Scientist: The starting design is an antibody Fv against ThiS, a sulfur carrier protein from Bacillales. How does it sit on its target?

The target sequence is MNLLINGETYHLDVTTLKEVVTYFGLQEGLVVTEIDGKIIDRSKWLNTKVEDGMTIELVHFVGGG

The starting Fv is VH: QVQLVQSGAEVKKPGSSVKVSCKASGGSISYHAISWVRQAPGQGLEWMGWIIPILGTTNYAQKFQGRVIITADESSNTAYMELNSLKSEDTAVYYCAKINNAYWVGEENTATRAMDIWGQGTMVTVSS VL: DIVLTQTPLSLPVSLGDQASISCRSSQSLLDSDGKTYLHWYLQKPGQSPKLLIYKVSNRASGVPDRFSGSGSGTDFTLKISRVEAEDLGVYFCSQDLTGSPITFGAGTKLELK

Co-folded model of the target and the binder:
């Protein structure tokens, strides 16, 4: 399916938002996900189905402390 | 560009609490960390902790663990630092600062992890 | 906690002098991503600190090219090629190593002779 992720088109074989996060190898506790401008809480990623043509934004936080 | 404006100076008695606000304009605080740093008169800088507002995640310096509470209100674009059980040694200027610590996945990680924008500071005086 | 030791603590200068400030870390600041998050701030009299140099050697926006940073591992240096009156104040180094709390050096006061 075709997904627009951070302004770039990706051709992925995925079903859920969690699978999208896993595709990028991100540390889940430091990631914000948005679908069509709405933030999707990490607790809902496994049960959030992605559909062809969705706009997804992924932000990753880094740092010490 | 983001600007940080802090609440006004406060005079407090030992044993009380203070809550300092840090309001951002010119950009959202949600996708950053907001750090709190204090400076006692004539002294250096001491890191207290930070919050990532959109995640609600906090990290506190061990010295302040149990006395400091850092919060954020995304709807008002404001971060807060509350310091409890005040002592005369807590007399200082308290700064908020924005840390550039996020990047968009798939793009180059350009996070500097530096405190790139600072508030004007809030003087808190604890008089015995 | 990682201790940052700045030398000198006070640096008297004449305008136009070259200035050099050292920051030494109690442990290597080379992070797991191969980068070094050692930063320099200037606090001018009566003002908030302001970012000068990030990640050892990168000048923040609007910082003149007379400021340069260098170093690696545990040893870092900030240089000012020709001191101007606007450069007077206290310089702090700071580190943000993954897994450690953020810490600052004690500061170096750049002041007129």
């Amino acid at each position: 399916m075709n997904l627009l992720i951070n302004g770039e088109t990706y051709h992925l074989d995925v079903t859920t938002l969690k699978e999208v996060v896993t595709y990028f190898g991100l540390q889940e506790g430091l990631v914000v996900t948005e679908i069509d401008g709405k933030i999707i809480d990490r607790s809902k990623w496994l049960n959030t189905k992605v559909e062809d043509g969705m706009t997804i934004e992924l932000v990753h936080f880094v740092g010490g402390g | 560009q983001v600007q940080l404006v802090q609440s006004g100076a406060e005079v407090k008695k030992p044993g009380s609490s203070v809550k300092v606000s840090c309001k951002a304009s010119g950009g959202s605080i949600s996708y950053h960390a907001i750090s709190w740093v204090r400076q006692a008169p004539g002294q250096g800088l001491e890191w207290m902790g930070w919050i990532i507002p959109i995640l609600g995640t906090t990290n506190y310096a061990q010295k302040f663990q149990g006395r400091v509470i850092i919060t954020a209100d995304e709807s008002s674009n404001t971060a807060y630092m509350e310091l409890n059980s005040l002592k005369s040694e807590d007399t200082a200027v308290y700064y908020c600062a924005k840390i550039n610590n996020a990047y968009w996945v798939g793009e180059e990680n350009t996070a500097t992890r530096a405190m790139d924008i600072w508030g004007q500071g809030t003087m808190v005086t604890v008089s015995s | 906690d990682i201790v940052l030791t700045q030398t000198p603590l006070s640096l008297p200068v004449s305008l136009g002098d070259q200035a050099s400030i050292s920051c030494r870390s109690s442990q290597s600041l080379l992070d797991s991503d191969g980068k070094t998050y050692l930063h320099w701030y200037l606090q001018k009299p009566g003002q908030s600190p302001k970012l000068l140099i990030y990640k050892v050697s990168n000048r923040a926006s609007g910082v003149p090219d007379r400021f340069s940073g260098s170093g690696s591992g545990t040893d870092f240096t900030l240089k000012i090629s020709r001191v101007e009156a606007e450069d007077l104040g206290v310089y702090f180094c700071s580190q943000d190593l993954t897994g450690s709390p953020i810490t600052f050096g004690a500061g170096t006061k750049l002041e007129l002779k």

Colleague: All the structures and binding effects here are computed, not measured. Numbering runs sequentially along each chain; binder residues carry HC or LC, for heavy or light chain, and unlabelled residues are the target's.

HC CDR3 lies along a target strand, with backbone hydrogen bonds from HC Asn101 to Val62, HC Tyr103 to His60 and HC Val105 to Leu58. HC Ile52, HC Ile54 and HC Leu55 cover a hydrophobic patch around Phe61. HC Trp50, HC Asn59, LC Asp96 and LC Ser100 hold the C-terminal glycines.

Scientist: What comes of HC asparagine 109 to leucine with HC arginine 113 to phenylalanine?

Colleague: Predicted affinity is lower, so the start remains our reference, the best design so far. HC 109 has no lasting target contact in either form. HC Arg113 lies against Val62 and Gly63, whereas phenylalanine keeps only Val62. That loss may matter, though this step cannot separate the mutations.

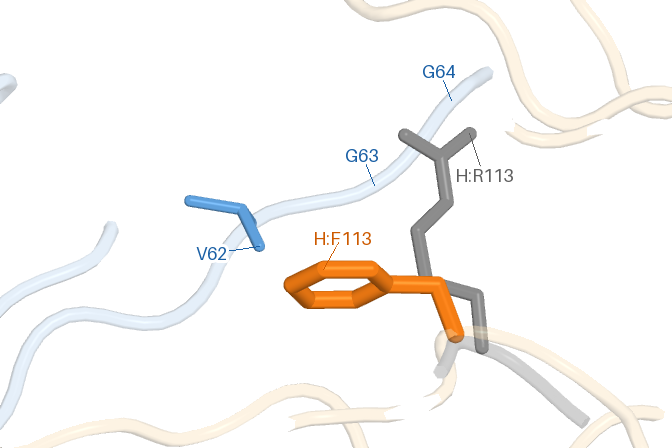
HC arginine 113 to phenylalanine beside target Val62, Gly63 and Gly64, with the old side chain gray, the new one orange and the target blue. Here and below, any dashes link polar atoms that lie close in one sampled model; some don't hold up in repeat predictions, and the text doesn't count them.

Scientist: How about HC asparagine 101 to methionine?

Colleague: Predicted binding is about level, and the reference stays. The backbone bond to Val62 survives, while asparagine's additional hydrogen bond gives way to packing against Val62 and Gly63. HC Asn59 also gains a bond to Gly64, so the changes may offset each other.

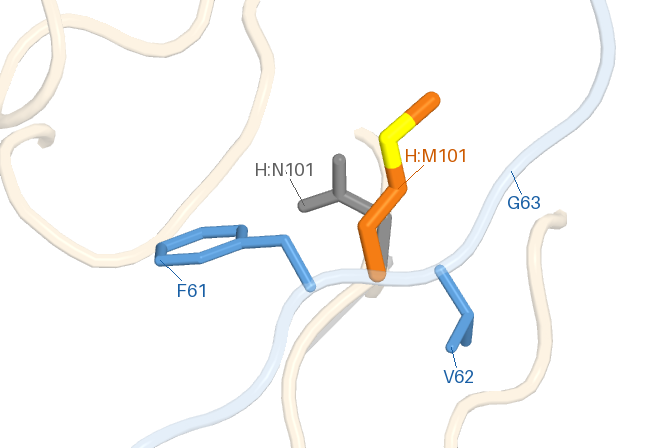
HC asparagine 101 to methionine, with target Phe61, Val62 and Gly63.

Scientist: And HC asparagine 101 to proline with HC tyrosine 103 to histidine?

Colleague: The predicted effect is neutral, so neither is kept. Both positions retain their backbone pairing but lose their other hydrogen bond, and histidine gives up tyrosine's packing on His60 and Val62. Possibly in compensation, the proline and HC Tyr31 meet Phe61, and HC Asn59 bonds to Gly64.

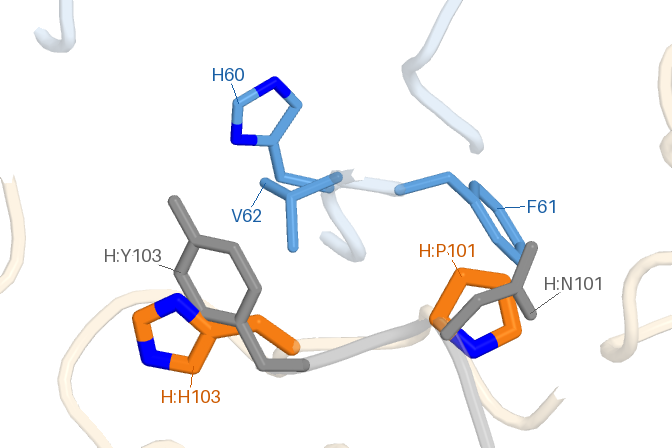
HC tyrosine 103 to histidine and HC asparagine 101 to proline, with target His60, Phe61 and Val62.

Scientist: What about HC tryptophan 50 to glutamine with HC glycine 106 to phenylalanine?

Colleague: That design is less likely to bind, by the model, and is dropped. Glutamine loses tryptophan's hydrogen bond to the Gly64 backbone. The new phenylalanine reaches Phe24, but HC Val105 loses that same contact while picking up Val59 and His60. A looser tail or a displaced loop could be responsible.

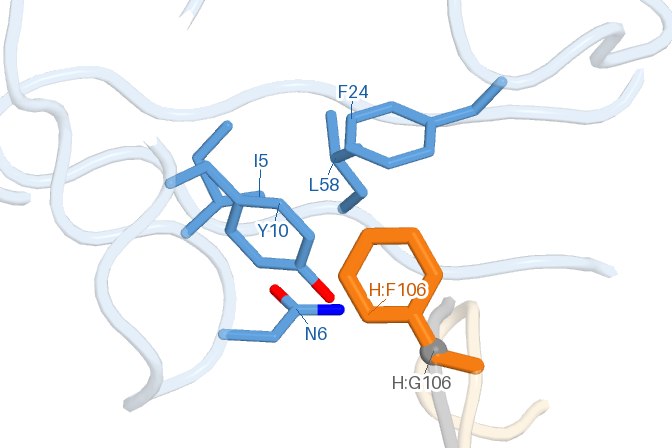
HC glycine 106 to phenylalanine, with target Ile5, Asn6, Tyr10, Phe24 and Leu58.

Scientist: What does HC isoleucine 54 to valine do alongside HC tryptophan 104 to arginine?

Colleague: The pair is predicted to boost binding and becomes the reference. Valine keeps Val32 and Phe61 but lets go of Ile39. Arginine loses tryptophan's Val59 contact, stays against Asn6, and adds a hydrogen bond to the Asn6 backbone and a salt bridge with Glu57. Matching that acidic neighbour is a plausible gain, although neither mutation appears alone.

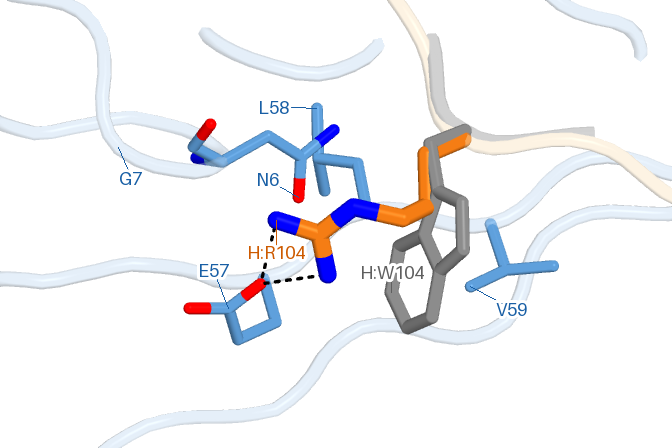
HC tryptophan 104 to arginine, with target Asn6, Gly7, Glu57, Leu58 and Val59.

Scientist: How do HC threonine 110 to aspartate and LC serine 100 to glutamine fare?

Colleague: Predicted affinity is higher, and both join the reference. The contacts don't explain it: HC 110 stays clear of the target, and LC 100 makes the same backbone bond to Gly65 as before.

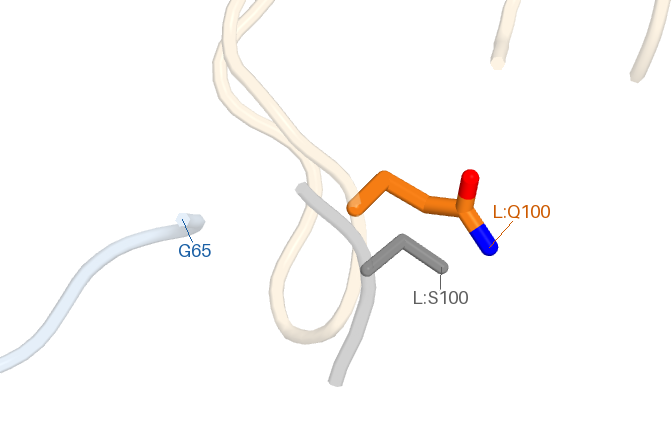
LC serine 100 to glutamine, with target Gly65.

Scientist: What happens with HC glutamate 107 to tyrosine?

Colleague: The predicted effect is negative, so glutamate stays. It only grazes Asn6, and tyrosine merely brushes Asn6 and Glu8. The ring finds no firm partner, but these faint contacts leave the decline unexplained.

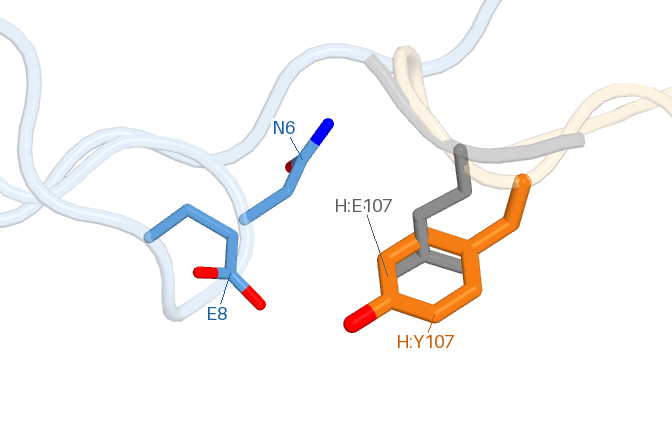
HC glutamate 107 to tyrosine, with target Asn6 and Glu8.

Scientist: And HC arginine 113 to histidine?

Colleague: It is predicted to diminish binding and is set aside. Like phenylalanine, histidine keeps Val62 and loses Gly63, and a new backbone bond from LC Asp96 to Gly64 doesn't rescue it. Arginine's long, flexible side chain seems to follow the tail better than either ring.

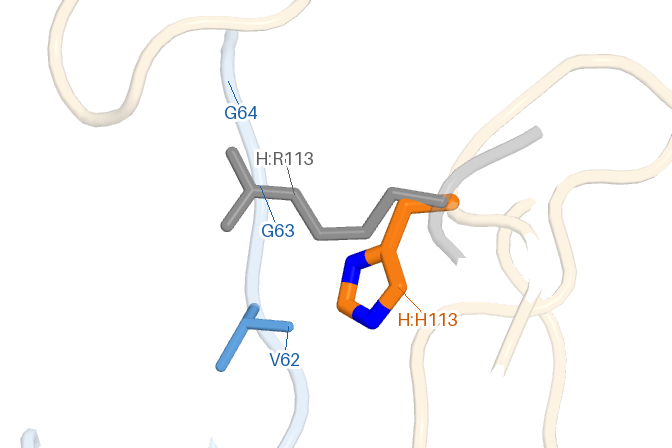
HC arginine 113 to histidine, with target Val62, Gly63 and Gly64.

Scientist: What of HC isoleucine 52 to lysine with HC leucine 55 to tryptophan?

Colleague: Predicted affinity is lower, and the reference stands. Lysine scarcely reaches Phe61, which isoleucine rests against. Tryptophan keeps leucine's Leu30, Val32 and Phe61 contacts and adds Gly29. Some neighbours gain contacts, but HC Trp50 loses its Gly64 bond, HC Asn59 its packing on Gly65 and HC Tyr31 its contact with Phe61. Charge or bulk at this hydrophobic patch may unsettle the surroundings.

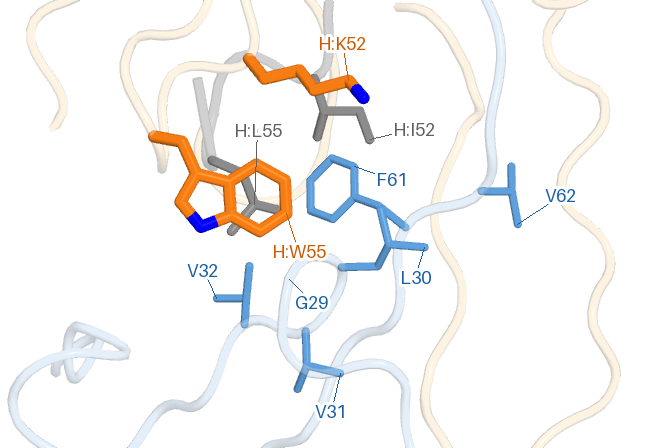
HC leucine 55 to tryptophan and HC isoleucine 52 to lysine, with target Gly29, Leu30, Val31, Val32, Phe61 and Val62.

Scientist: How does HC isoleucine 52 to valine compare?

Colleague: The model gives much the same binding, so isoleucine remains. Valine still meets Phe61, and HC Thr57 settles against Leu30. A slightly smaller branched hydrophobic side chain apparently suffices.

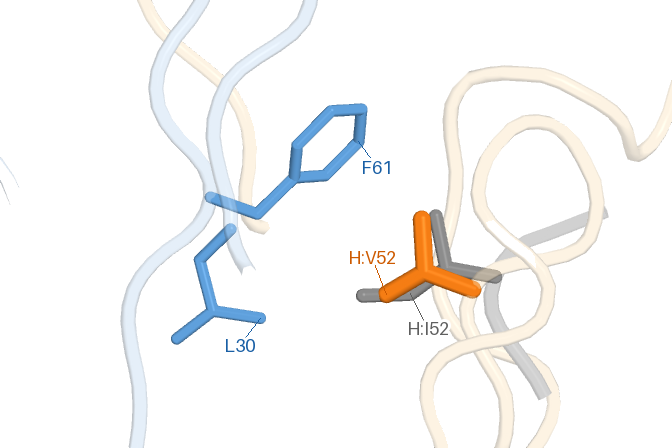
HC isoleucine 52 to valine, with target Leu30 and Phe61.

Scientist: And HC isoleucine 52 to methionine with LC glutamine 100 to leucine?

Colleague: Together they are predicted to diminish binding, and neither is carried forward. Methionine retains Phe61 and leucine retains the Gly65 backbone bond. The only contact lost is between LC Asp96 and Gly63, which doesn't reveal which mutation matters.

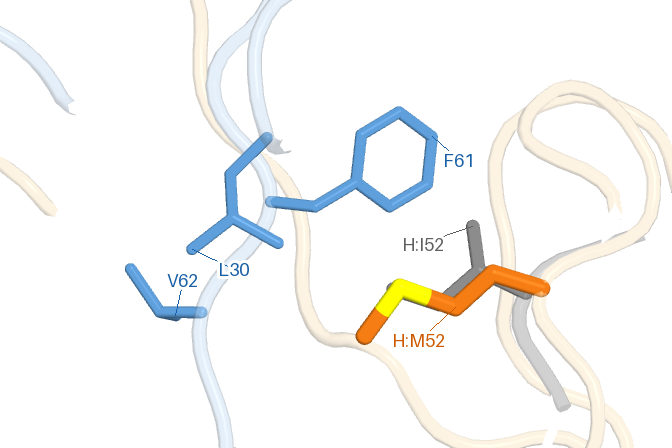
HC isoleucine 52 to methionine, with target Leu30, Phe61 and Val62.

Scientist: What follows from HC alanine 102 to glutamate with LC aspartate 96 to serine?

Colleague: The design is far less likely to bind, by the model, and is discarded. Alanine sits against Phe61, while glutamate presses on both Val59 and Phe61, where burying a charge is probably costly. Serine loses aspartate's Gly63 contact and bonds to Gly64 through its backbone instead. Either change could contribute.

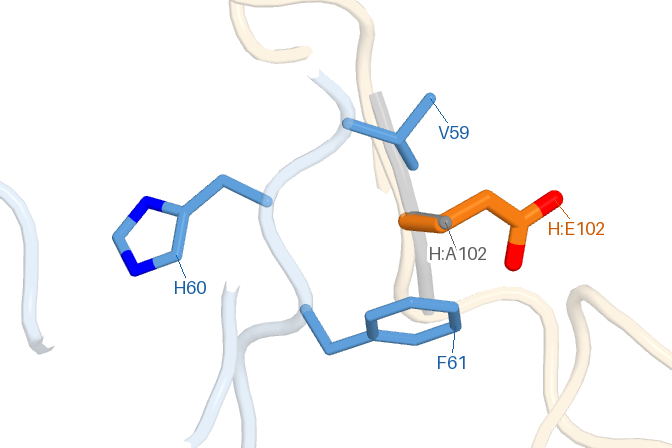
HC alanine 102 to glutamate, with target Val59, His60 and Phe61.

Scientist: What about HC histidine 32 to phenylalanine?

Colleague: The predicted effect is negative, and histidine is retained. Both rings only skim Phe61, but neighbouring HC Tyr31 loses its packing against Val32, Val59 and Phe61. Histidine may help by positioning that tyrosine.

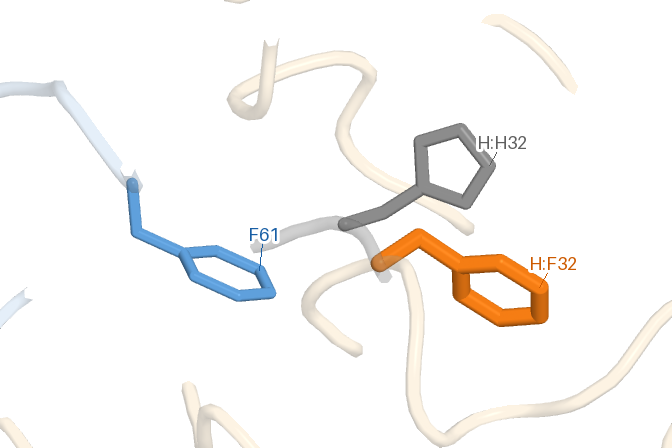
HC histidine 32 to phenylalanine, with target Phe61.

Scientist: How do HC leucine 55 to phenylalanine and HC glutamate 107 to arginine turn out?

Colleague: Predicted affinity is much lower, leaving the reference unchanged. Phenylalanine adds Val31 to leucine's contacts, arginine forms no stable contact, and LC Asp96 loses Gly63. Both designs with an aromatic at HC 55 decline, hinting at crowding, but each carries another mutation, and the contacts don't account for so large a drop.

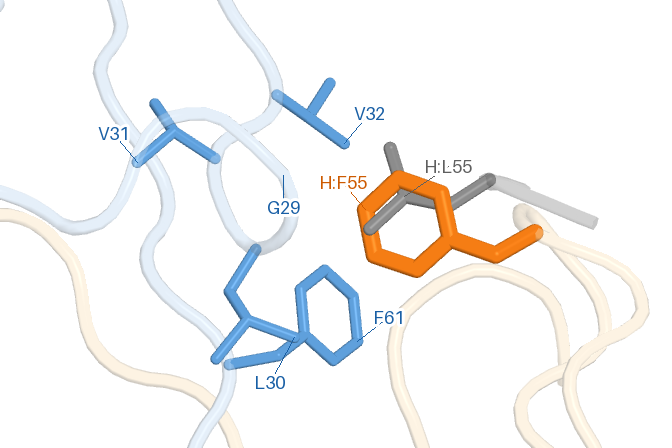
HC leucine 55 to phenylalanine, with target Gly29, Leu30, Val31, Val32 and Phe61.

Scientist: And HC asparagine 101 to valine?

Colleague: It is predicted to diminish binding, so asparagine stays. Only the backbone bond to Val62 remains. The methionine and proline designs also lose the additional hydrogen bond, yet hold level with new packing. Valine adds none, while HC Tyr103 loses Val62 and LC Asp96 loses Gly63, so the loss may simply go uncompensated.

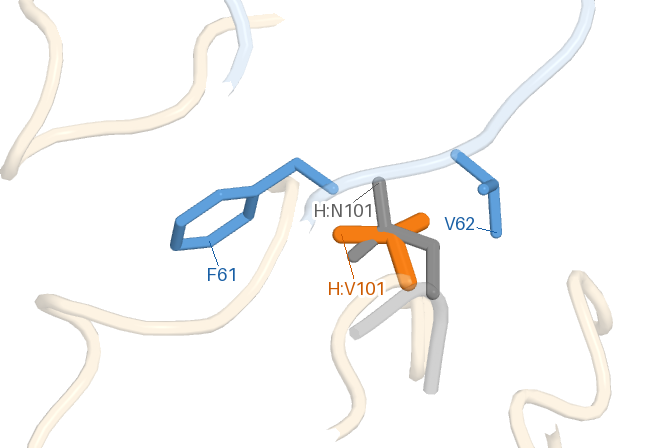
HC asparagine 101 to valine, with target Phe61 and Val62.

Scientist: What does HC glutamate 107 to lysine do?

Colleague: The design is more likely to bind, by the model, and becomes the reference. Lysine lies against Asn6 and forms a salt bridge with Glu8, which glutamate would tend to repel. Tyrosine makes no such bridge, nor does arginine in its paired step, so the benefit probably depends on placing the charge as well as having it.

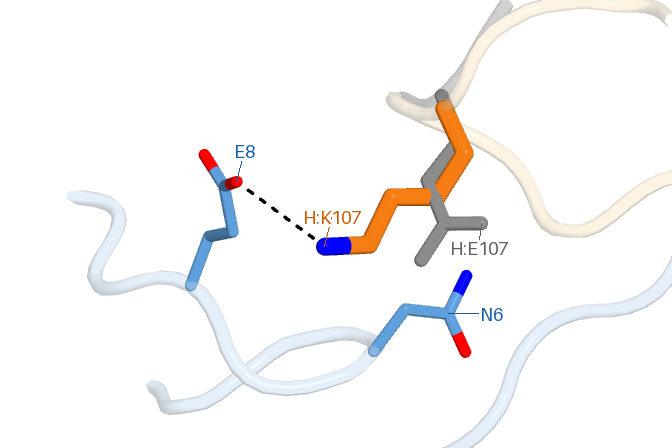
HC glutamate 107 to lysine, with target Asn6 and Glu8.

Scientist: How about HC threonine 57 to alanine with HC asparagine 100 to aspartate?

Colleague: Predicted affinity is essentially unchanged, and neither is adopted. Alanine gives up only a glancing contact with Gly29 and Leu30, and HC 100 doesn't engage the target in either form.

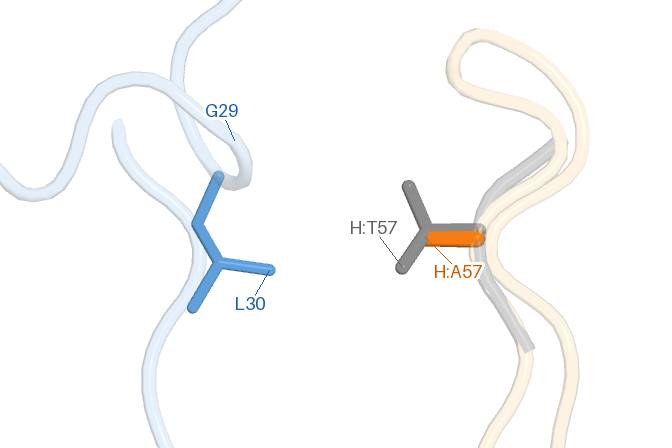
HC threonine 57 to alanine, with target Gly29 and Leu30.

Scientist: Which design is best overall?

Colleague: The one carrying HC Val54, HC Arg104, HC Lys107, HC Asp110 and LC Gln100. Its predicted binding is far better than the start's, and the model is confident of its interface.

Its sequence is VH: QVQLVQSGAEVKKPGSSVKVSCKASGGSISYHAISWVRQAPGQGLEWMGWIIPVLGTTNYAQKFQGRVIITADESSNTAYMELNSLKSEDTAVYYCAKINNAYRVGKENDATRAMDIWGQGTMVTVSS VL: DIVLTQTPLSLPVSLGDQASISCRSSQSLLDSDGKTYLHWYLQKPGQSPKLLIYKVSNRASGVPDRFSGSGSGTDFTLKISRVEAEDLGVYFCSQDLTGQPITFGAGTKLELK

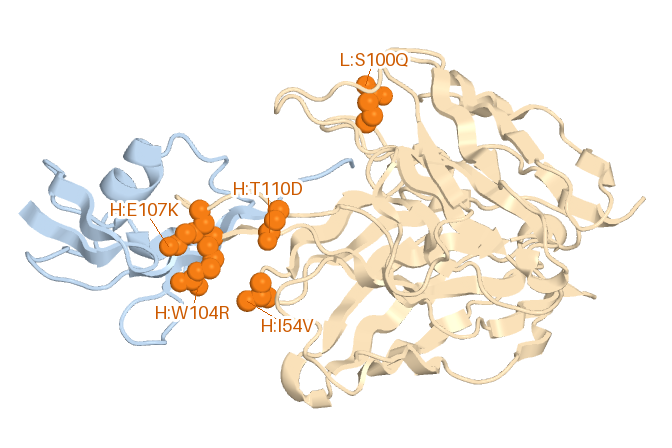
The whole final complex, with the target pale blue, the binder pale orange and side chains that differ from the start as orange spheres.

Scientist: So what does this target want from a binder?

Colleague: The predictions favor backbone pairing from HC 101, HC 103 and HC 105 to Val62, His60 and Leu58, with HC Val105 nestled against Phe24, Leu26 and Leu58. Beside that strand, they favor positive side chains that reach the glutamates: HC Lys107 for Glu8 and, less certainly, HC Arg104 for Glu57.

The patch around Phe61 suits modest aliphatic side chains at HC 52, HC 54 and HC 55, alanine at HC 102, and HC Tyr31, which also bonds to Glu34 and seems to rely on HC His32. For the glycine tail, the best design uses HC Arg113 for packing, with hydrogen bonds from HC Trp50, HC Asn59, LC Asp96 and the backbone of LC Gln100.

The predictions argue against rings at HC 113, phenylalanine at HC 32, valine at HC 101 and tyrosine at HC 107. On the weaker evidence of paired mutations, they also discourage charges against Phe61, bulky aromatics at HC 55 and changes that loosen the hold on the tail.